Designing a minibinder against a bacterial dehydratase

The target was a putative pterin-4-alpha-carbinolamine dehydratase from bacteria, possibly one domain of a longer protein.

Target sequence: MNTMKLHQKKCVPCEGYEKPLEPLRVADYLAQVDAWQTDNKKIWKEFKFSDFKETMSFVNKVADLAEKEGHHPDMQVHYSRVKIELWTHAISGLSENDFILASKIDKLQ

The site centered on a helical stretch from P23 to Q32, where mostly nonpolar side chains surround the acidic D28. It also took in the target's N-terminus, M1 to K5, and the loop residues V33, D34, T38 and N40. The binder, 89 residues long, faced this site mainly with its β-strands.

Starting binder: QEYILSSEEAMKDKEKRKRAIEILRRMEGEGIPENYVNFAILFDVDKNILRVVFITEENGEYYYETYERGLDSEEVKELKEIFKDQYEQ

Modelled complex:
């Protein structure tokens, strides 16, 4: 039973000795986010927009969110699309933080 | 309100797993894999959607396939019955 939604949680720094999420845990988190893909090392999603102004507006919202949470994605910005990639460097893999931020990014649209 | 049947819970609760699979199989034509090793389900009552992540395994690697669709009022009632032990929060 899950009493708190991912987007309501706060990211917590990893100390580097935590283990990356197990594959079955990854599936549980994938169910709670919208259309993100994974290779068990990172998750990613591409967002599309009508023009560059809308694209950059989204990028800036993601940046503000990442600074607030203390957890930052890799971003590839194009004219009308952005690829967002999340993983946790401290553990060289996926943590709950990656899915917390993914869930919050989904809410920006 | 979201209700989740995690992969761990699905492994432990055989009756809930069986009922969930029956609902998923009625979604014929959606491309649901027959060879999955597990799944996770999100039932979003506020949006009337069902999202399922199927987990398949090949040569020691795990793969994920996500399916999502809208629910009619009868499907929502059935899912509420399946998740009735989680429904009151």

All structures and binding effects here were computed, and none was measured. Each step mutated the incumbent, meaning the best binder so far, and was judged against it.

Step 1. Evaluating A40Y with Y62L suggested far poorer predicted binding, and no reliable complex emerged. Binder A40, on strand 2, had rested against target A27 and D28, where a tyrosine ring may not fit. Binder Y62, on strand 4, had lain against target P23, and leucine lacks its flat face. Either mutation could have been responsible, and neither was kept.

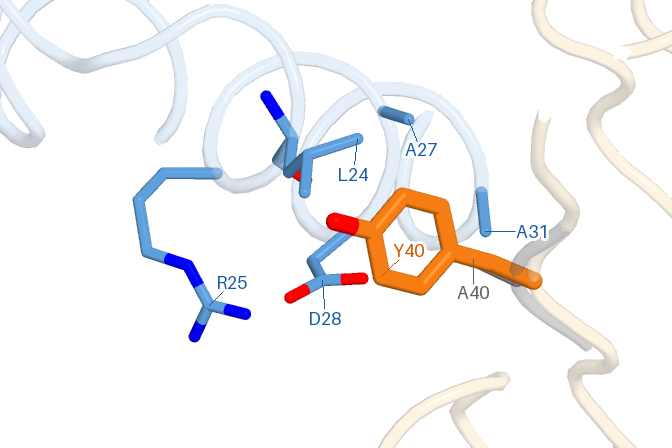
A40Y overlaid on the earlier pose near target L24, A27, D28 and A31, with the old side chain gray, the new one orange and target residues blue. Throughout, dashed lines are the polar contacts of just the one model drawn; only those that persist from model to model count as bonds in the text.

Step 2. Swapped into the incumbent, R51F and Y64Q severely impaired predicted binding and left the pose uncertain. Binder R51, on strand 3, had donated a hydrogen bond to the backbone of target A31, which a phenylalanine side chain cannot do. Binder Y64, on strand 4, had covered target P23, V26, A27, L30, T38 and N40, hydrogen bonding to N40 and the P23 backbone. Glutamine can form hydrogen bonds but offers much less nonpolar surface. Both losses plausibly mattered.

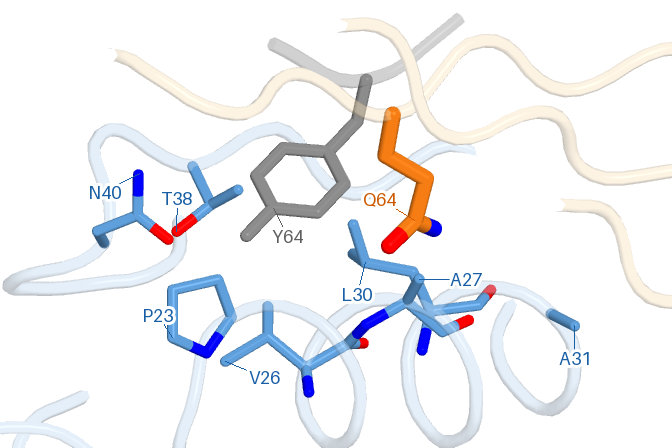
Y64Q overlaid on the earlier pose among target P23, V26, A27, L30, T38 and N40.

Step 3. With M11K and L42G in place, modelled binding was weaker than the incumbent's. Binder L42, on strand 2, had packed against target A31 and Q32, whereas glycine only grazed A31. In helix 1, lysine lost the faint contact M11 had made with target L24. Binder R51 gained a hydrogen bond to the target V33 backbone, but this apparently did not make up for the missing packing. Glycine also tends to destabilize strands.

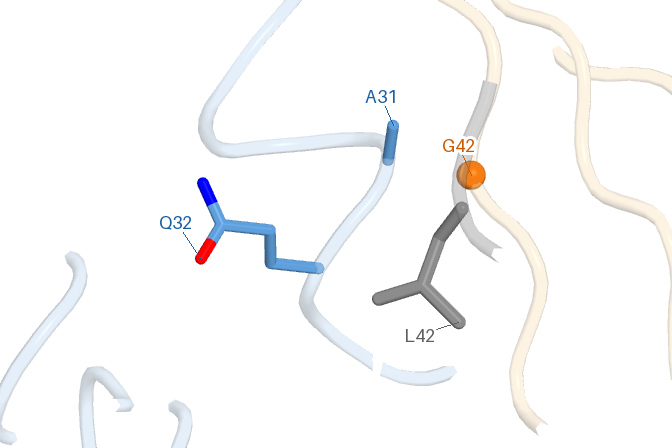
L42G beside target A31 and Q32.

Step 4. If E8D, D85E and Q89L were made, binding would be expected to be badly compromised, and the variant had no dependable pose. The contacts did not explain this. Binder E8, in helix 1, and the terminal Q89 had made no lasting contact with the target, and D85, in helix 3, had only brushed target M1.

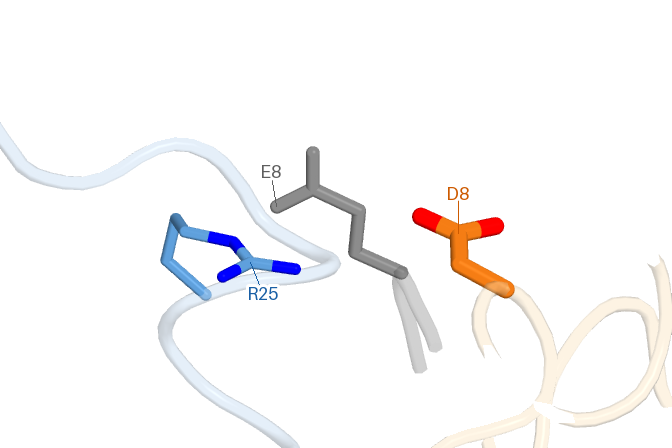
E8D overlaid on the earlier pose near target R25.

Step 5. What E2Y, I55F and Y64M did, in the prediction, was reduce binding sharply and leave no credible complex. Binder E2, on strand 1, had lain against target K5, and I55, on strand 3, against target L24 and A27. Phenylalanine may have crowded the helix there, while methionine at 64 gave up both the ring and its hydroxyl. The three effects could not be separated.

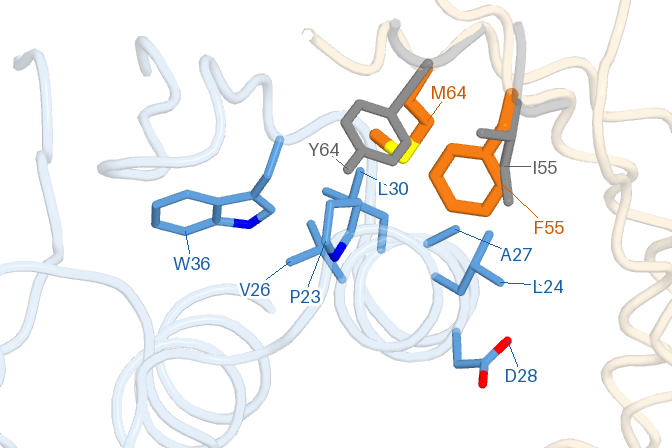
Y64M and I55F overlaid on the earlier pose near target P23, L24, V26, A27 and L30.

Step 6. In simulations of the complex, the variant with E2R, S6T and Y64F was predicted to bind about as favorably as the incumbent, which stayed. Binder F64 lost the tyrosine's hydrogen bonds and its contact with target L30, but still covered target P23, V26, A27, T38 and N40. Binder R2 added a hydrogen bond to the target Q32 backbone, and T6, in a loop, packed against target L24 and D28. Elsewhere, binder R51 gained a salt bridge to target D34, while Y62 lost its backbone hydrogen bond to target N40. The ring at 64 seemed to matter more than the hydroxyl, although the gains may have masked a cost.

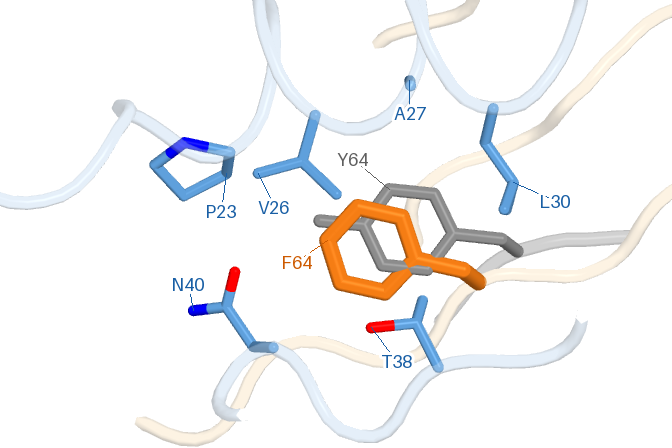
Y64F among target P23, V26, A27, L30, T38 and N40.

Step 7. Evaluating E8K with V53I suggested much poorer modelled binding, with no trustworthy pose. Binder V53, on strand 3, had sat against target A27, L30 and A31, and one extra carbon might overfill so close a fit. However, E8 had also been mutated in step 4, with a similar result, so it could not be dismissed despite lacking steady contacts.

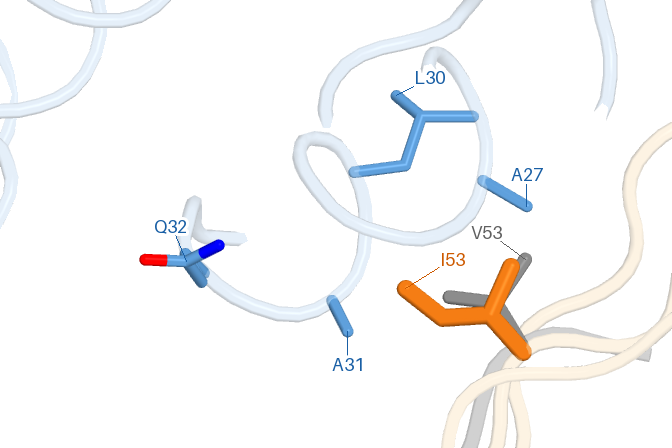
V53I overlaid on the earlier pose facing target A27, L30, A31 and Q32.

Step 8. Introduced together, Y62F and Q89W did not appreciably alter predicted binding, and were not kept. Binder F62 retained the packing against target P23 and the hydrogen bond to target N40, which came from the binder's main chain and needed no hydroxyl. Binder W89 found no lasting contact, and S6 gained a hydrogen bond to target D28.

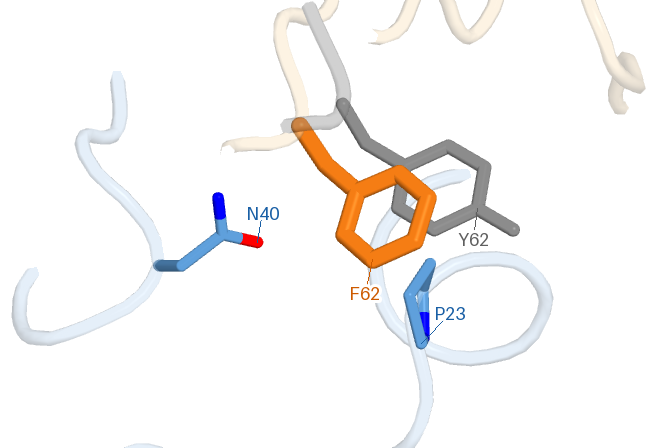
Y62F beside target P23 and N40.

Step 9. With D85I and Q86M in place, computed binding was weaker than the incumbent's. Both positions lay in binder helix 3, where Q86 had packed against target M1 and D85 had grazed it. Neither replacement held a contact, so added hydrophobicity bought no packing there. Binder Y87 met target M1 instead and N38 met target L24, which left the decline only partly explained.

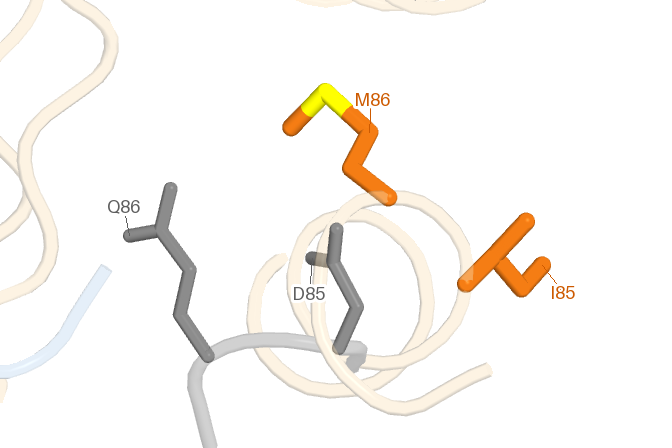
Q86M and D85I, with the old binder overlaid on the new pose and no target residue near enough to draw.

Step 10. If E9D and Y62F were made, binding would be expected to suffer. Binder F62 again kept its contacts with target P23 and N40, and position 9, in helix 1, made no steady contact before or after. The contacts gave no reason for the loss. Since Y62F had been tolerated in step 8, suspicion fell on E9D, perhaps because aspartate favors helices less than glutamate does.

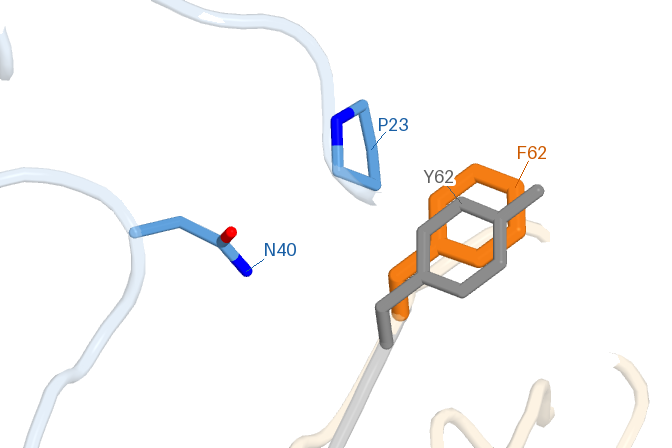
Y62F next to target P23 and N40.

Step 11. What E2D, R51I and Y64L did was greatly reduce predicted binding, leaving the pose unresolved. Aspartate shortened the side chain facing target K5, isoleucine could not hydrogen bond to the target A31 backbone, and leucine replaced the broad ring at 64. Every nonaromatic residue tried at 64 had now accompanied a lost pose, though always alongside other mutations.

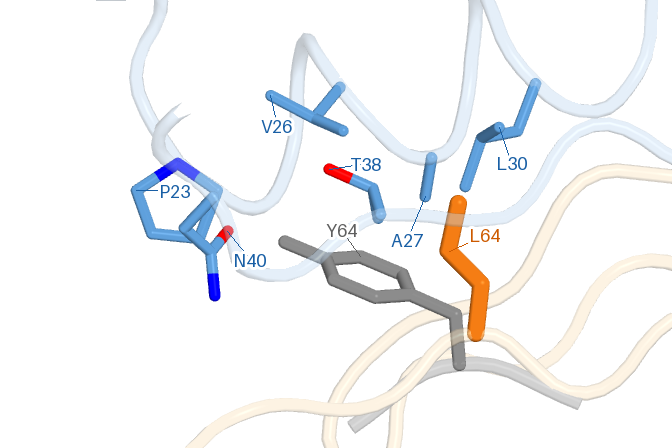
Y64L overlaid on the earlier pose among target P23, V26, A27, L30, T38 and N40.

Step 12. In simulations, the variant with E2Q and I4L was predicted to bind more favorably than the incumbent, and replaced it. Both strand 1 positions kept their partners, binder Q2 against target K5 and binder L4 against target Q32. The new contact was a salt bridge from binder D46 to target K5. Removing the charge at position 2 may have freed that lysine, or leucine may have seated the strand better, but neither mutation was tested alone.

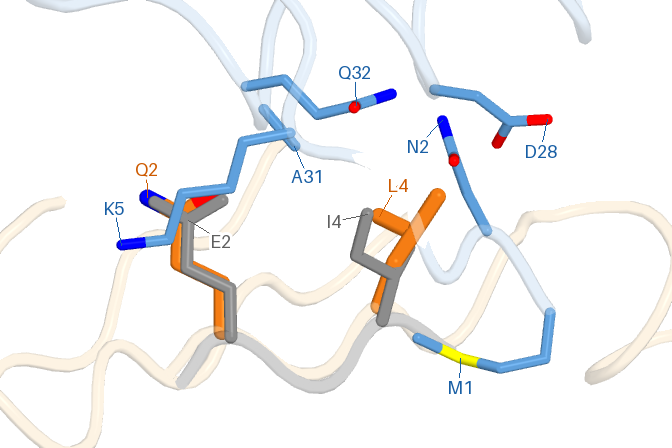
I4L and E2Q near target M1, N2, K5 and Q32.

Step 13. Evaluating Y3K, R51M and I55A suggested far poorer computed binding than the new incumbent's, and no convincing complex formed. Binder Y3, on strand 1, had only brushed target M1. Methionine at 51 could not supply arginine's hydrogen bond to the target A31 backbone, and alanine at 55 probably left a gap over target L24 and A27. The mutations were discarded.

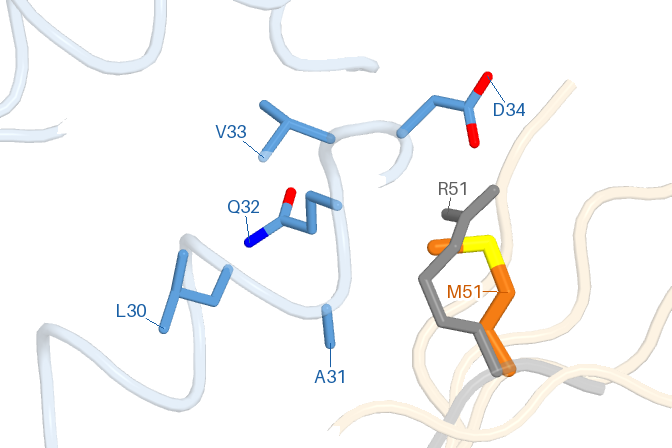
R51M overlaid on the earlier pose near target L30, A31, Q32, V33 and D34.

Step 14. Swapped into the incumbent, Q1Y and Q2R strongly impaired modelled binding. Binder Y1 lost the light contact Q1 had made with target K5, and R2 left K5 for target Q32. Binder S7 also lost its packing against target L24, and Q86 against target M1. Charge repulsion from K5 was an incomplete explanation at best, because R2 had lain against that lysine in step 6 with no net penalty.

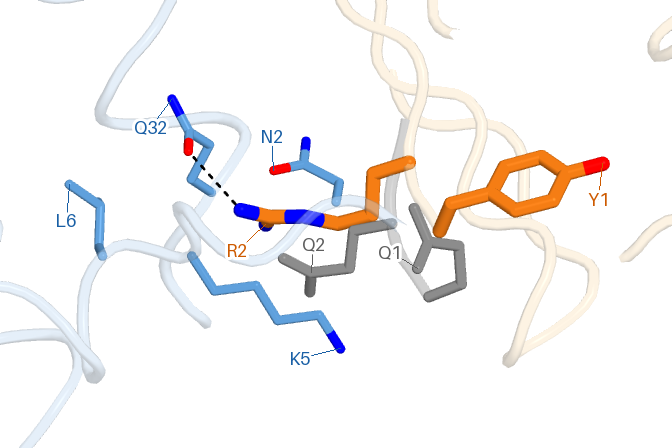
Q2R and Q1Y near target N2, K5, L6 and Q32.

Step 15. With E28I and Y87N in place, predicted binding was stronger, and this variant became the incumbent. Binder position 28, in helix 2, made no steady contact as either residue. In helix 3, binder N87 just reached target M1, while Q86 lost its packing there. These small shifts did not account for the gain, which may have arisen within the binder's own fold.

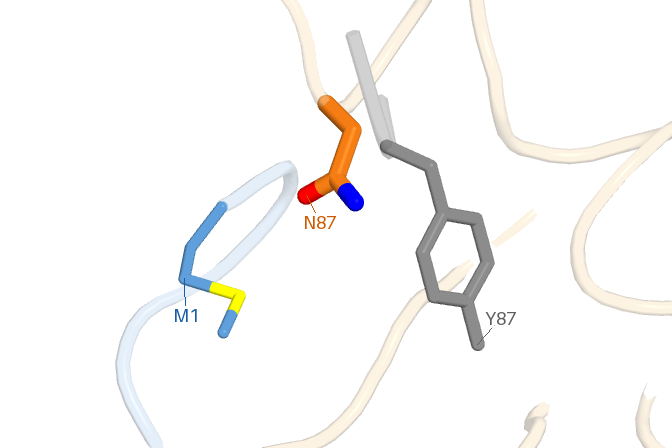
Y87N near target M1.

Step 16. If Y3F, S7A and A40S were made, binding would be expected to improve, and all three were carried forward. Binder A40 had only skimmed the target helix in the incumbent, whereas S40 packed against target A27 and D28 and hydrogen bonded to D28. Binder A7, in helix 1, gave up serine's side-chain hydrogen bonds but kept its packing against target L24 and its backbone bond to D28. Target D28 had thus exchanged one serine partner for another. Binder F3 extended its packing from target M1 to N2, Q2 gained a backbone-to-backbone hydrogen bond with target T3, and L4 reached target D28. The credit could not be assigned to any one mutation.

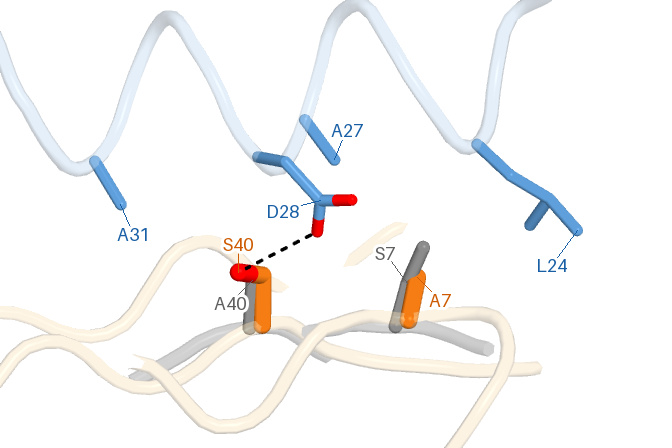
S7A and A40S near target L24, A27, D28 and A31.

The best design overall came from step 16 and carried E2Q, Y3F, I4L, S7A, E28I, A40S and Y87N. It had a confidently modelled interface and was predicted to bind far better than the starting binder.

Final binder: QQFLLSAEEAMKDKEKRKRAIEILRRMIGEGIPENYVNFSILFDVDKNILRVVFITEENGEYYYETYERGLDSEEVKELKEIFKDQNEQ

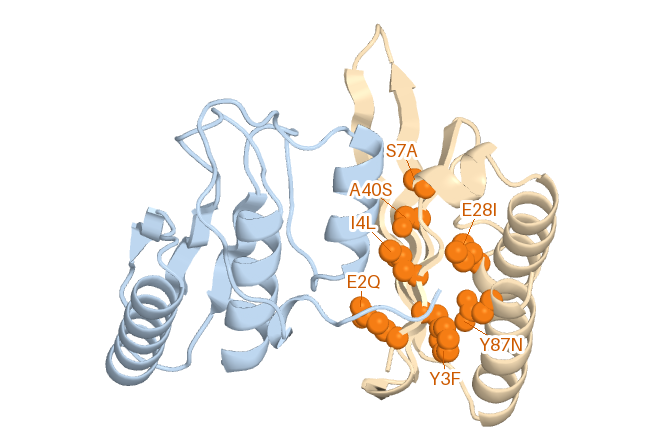
The whole final complex, with the target pale blue, the binder pale orange and side chains that differ from the start as orange spheres.

Since mutations always came in groups, the lessons for single positions remained inferences. Against the target helix, the predictions favored close nonpolar packing from binder L42, V53 and I55, and aromatic rings at 62 and 64 near target P23, V26 and N40. They favored arginine at 51, which reached the backbone of target A31 and V33. Around target D28, they favored small side chains, with serine at 40 donating a hydrogen bond and alanine at 7 bonding through its backbone. At the target's N-terminus, they favored binder Q2, F3 and L4, with Q2 and L4 pairing backbone to backbone with target T3 and M1, and the acidic binder residues D44 and D46, which formed salt bridges to target K5.

The predictions argued against a bulky residue at binder position 40, glycine at 42, nonpolar residues at 51, size changes at 53 or 55, and loss of the ring at 62 or 64. They also advised caution at binder E8 and E9, where mutations accompanied weaker modelled binding even without steady target contacts.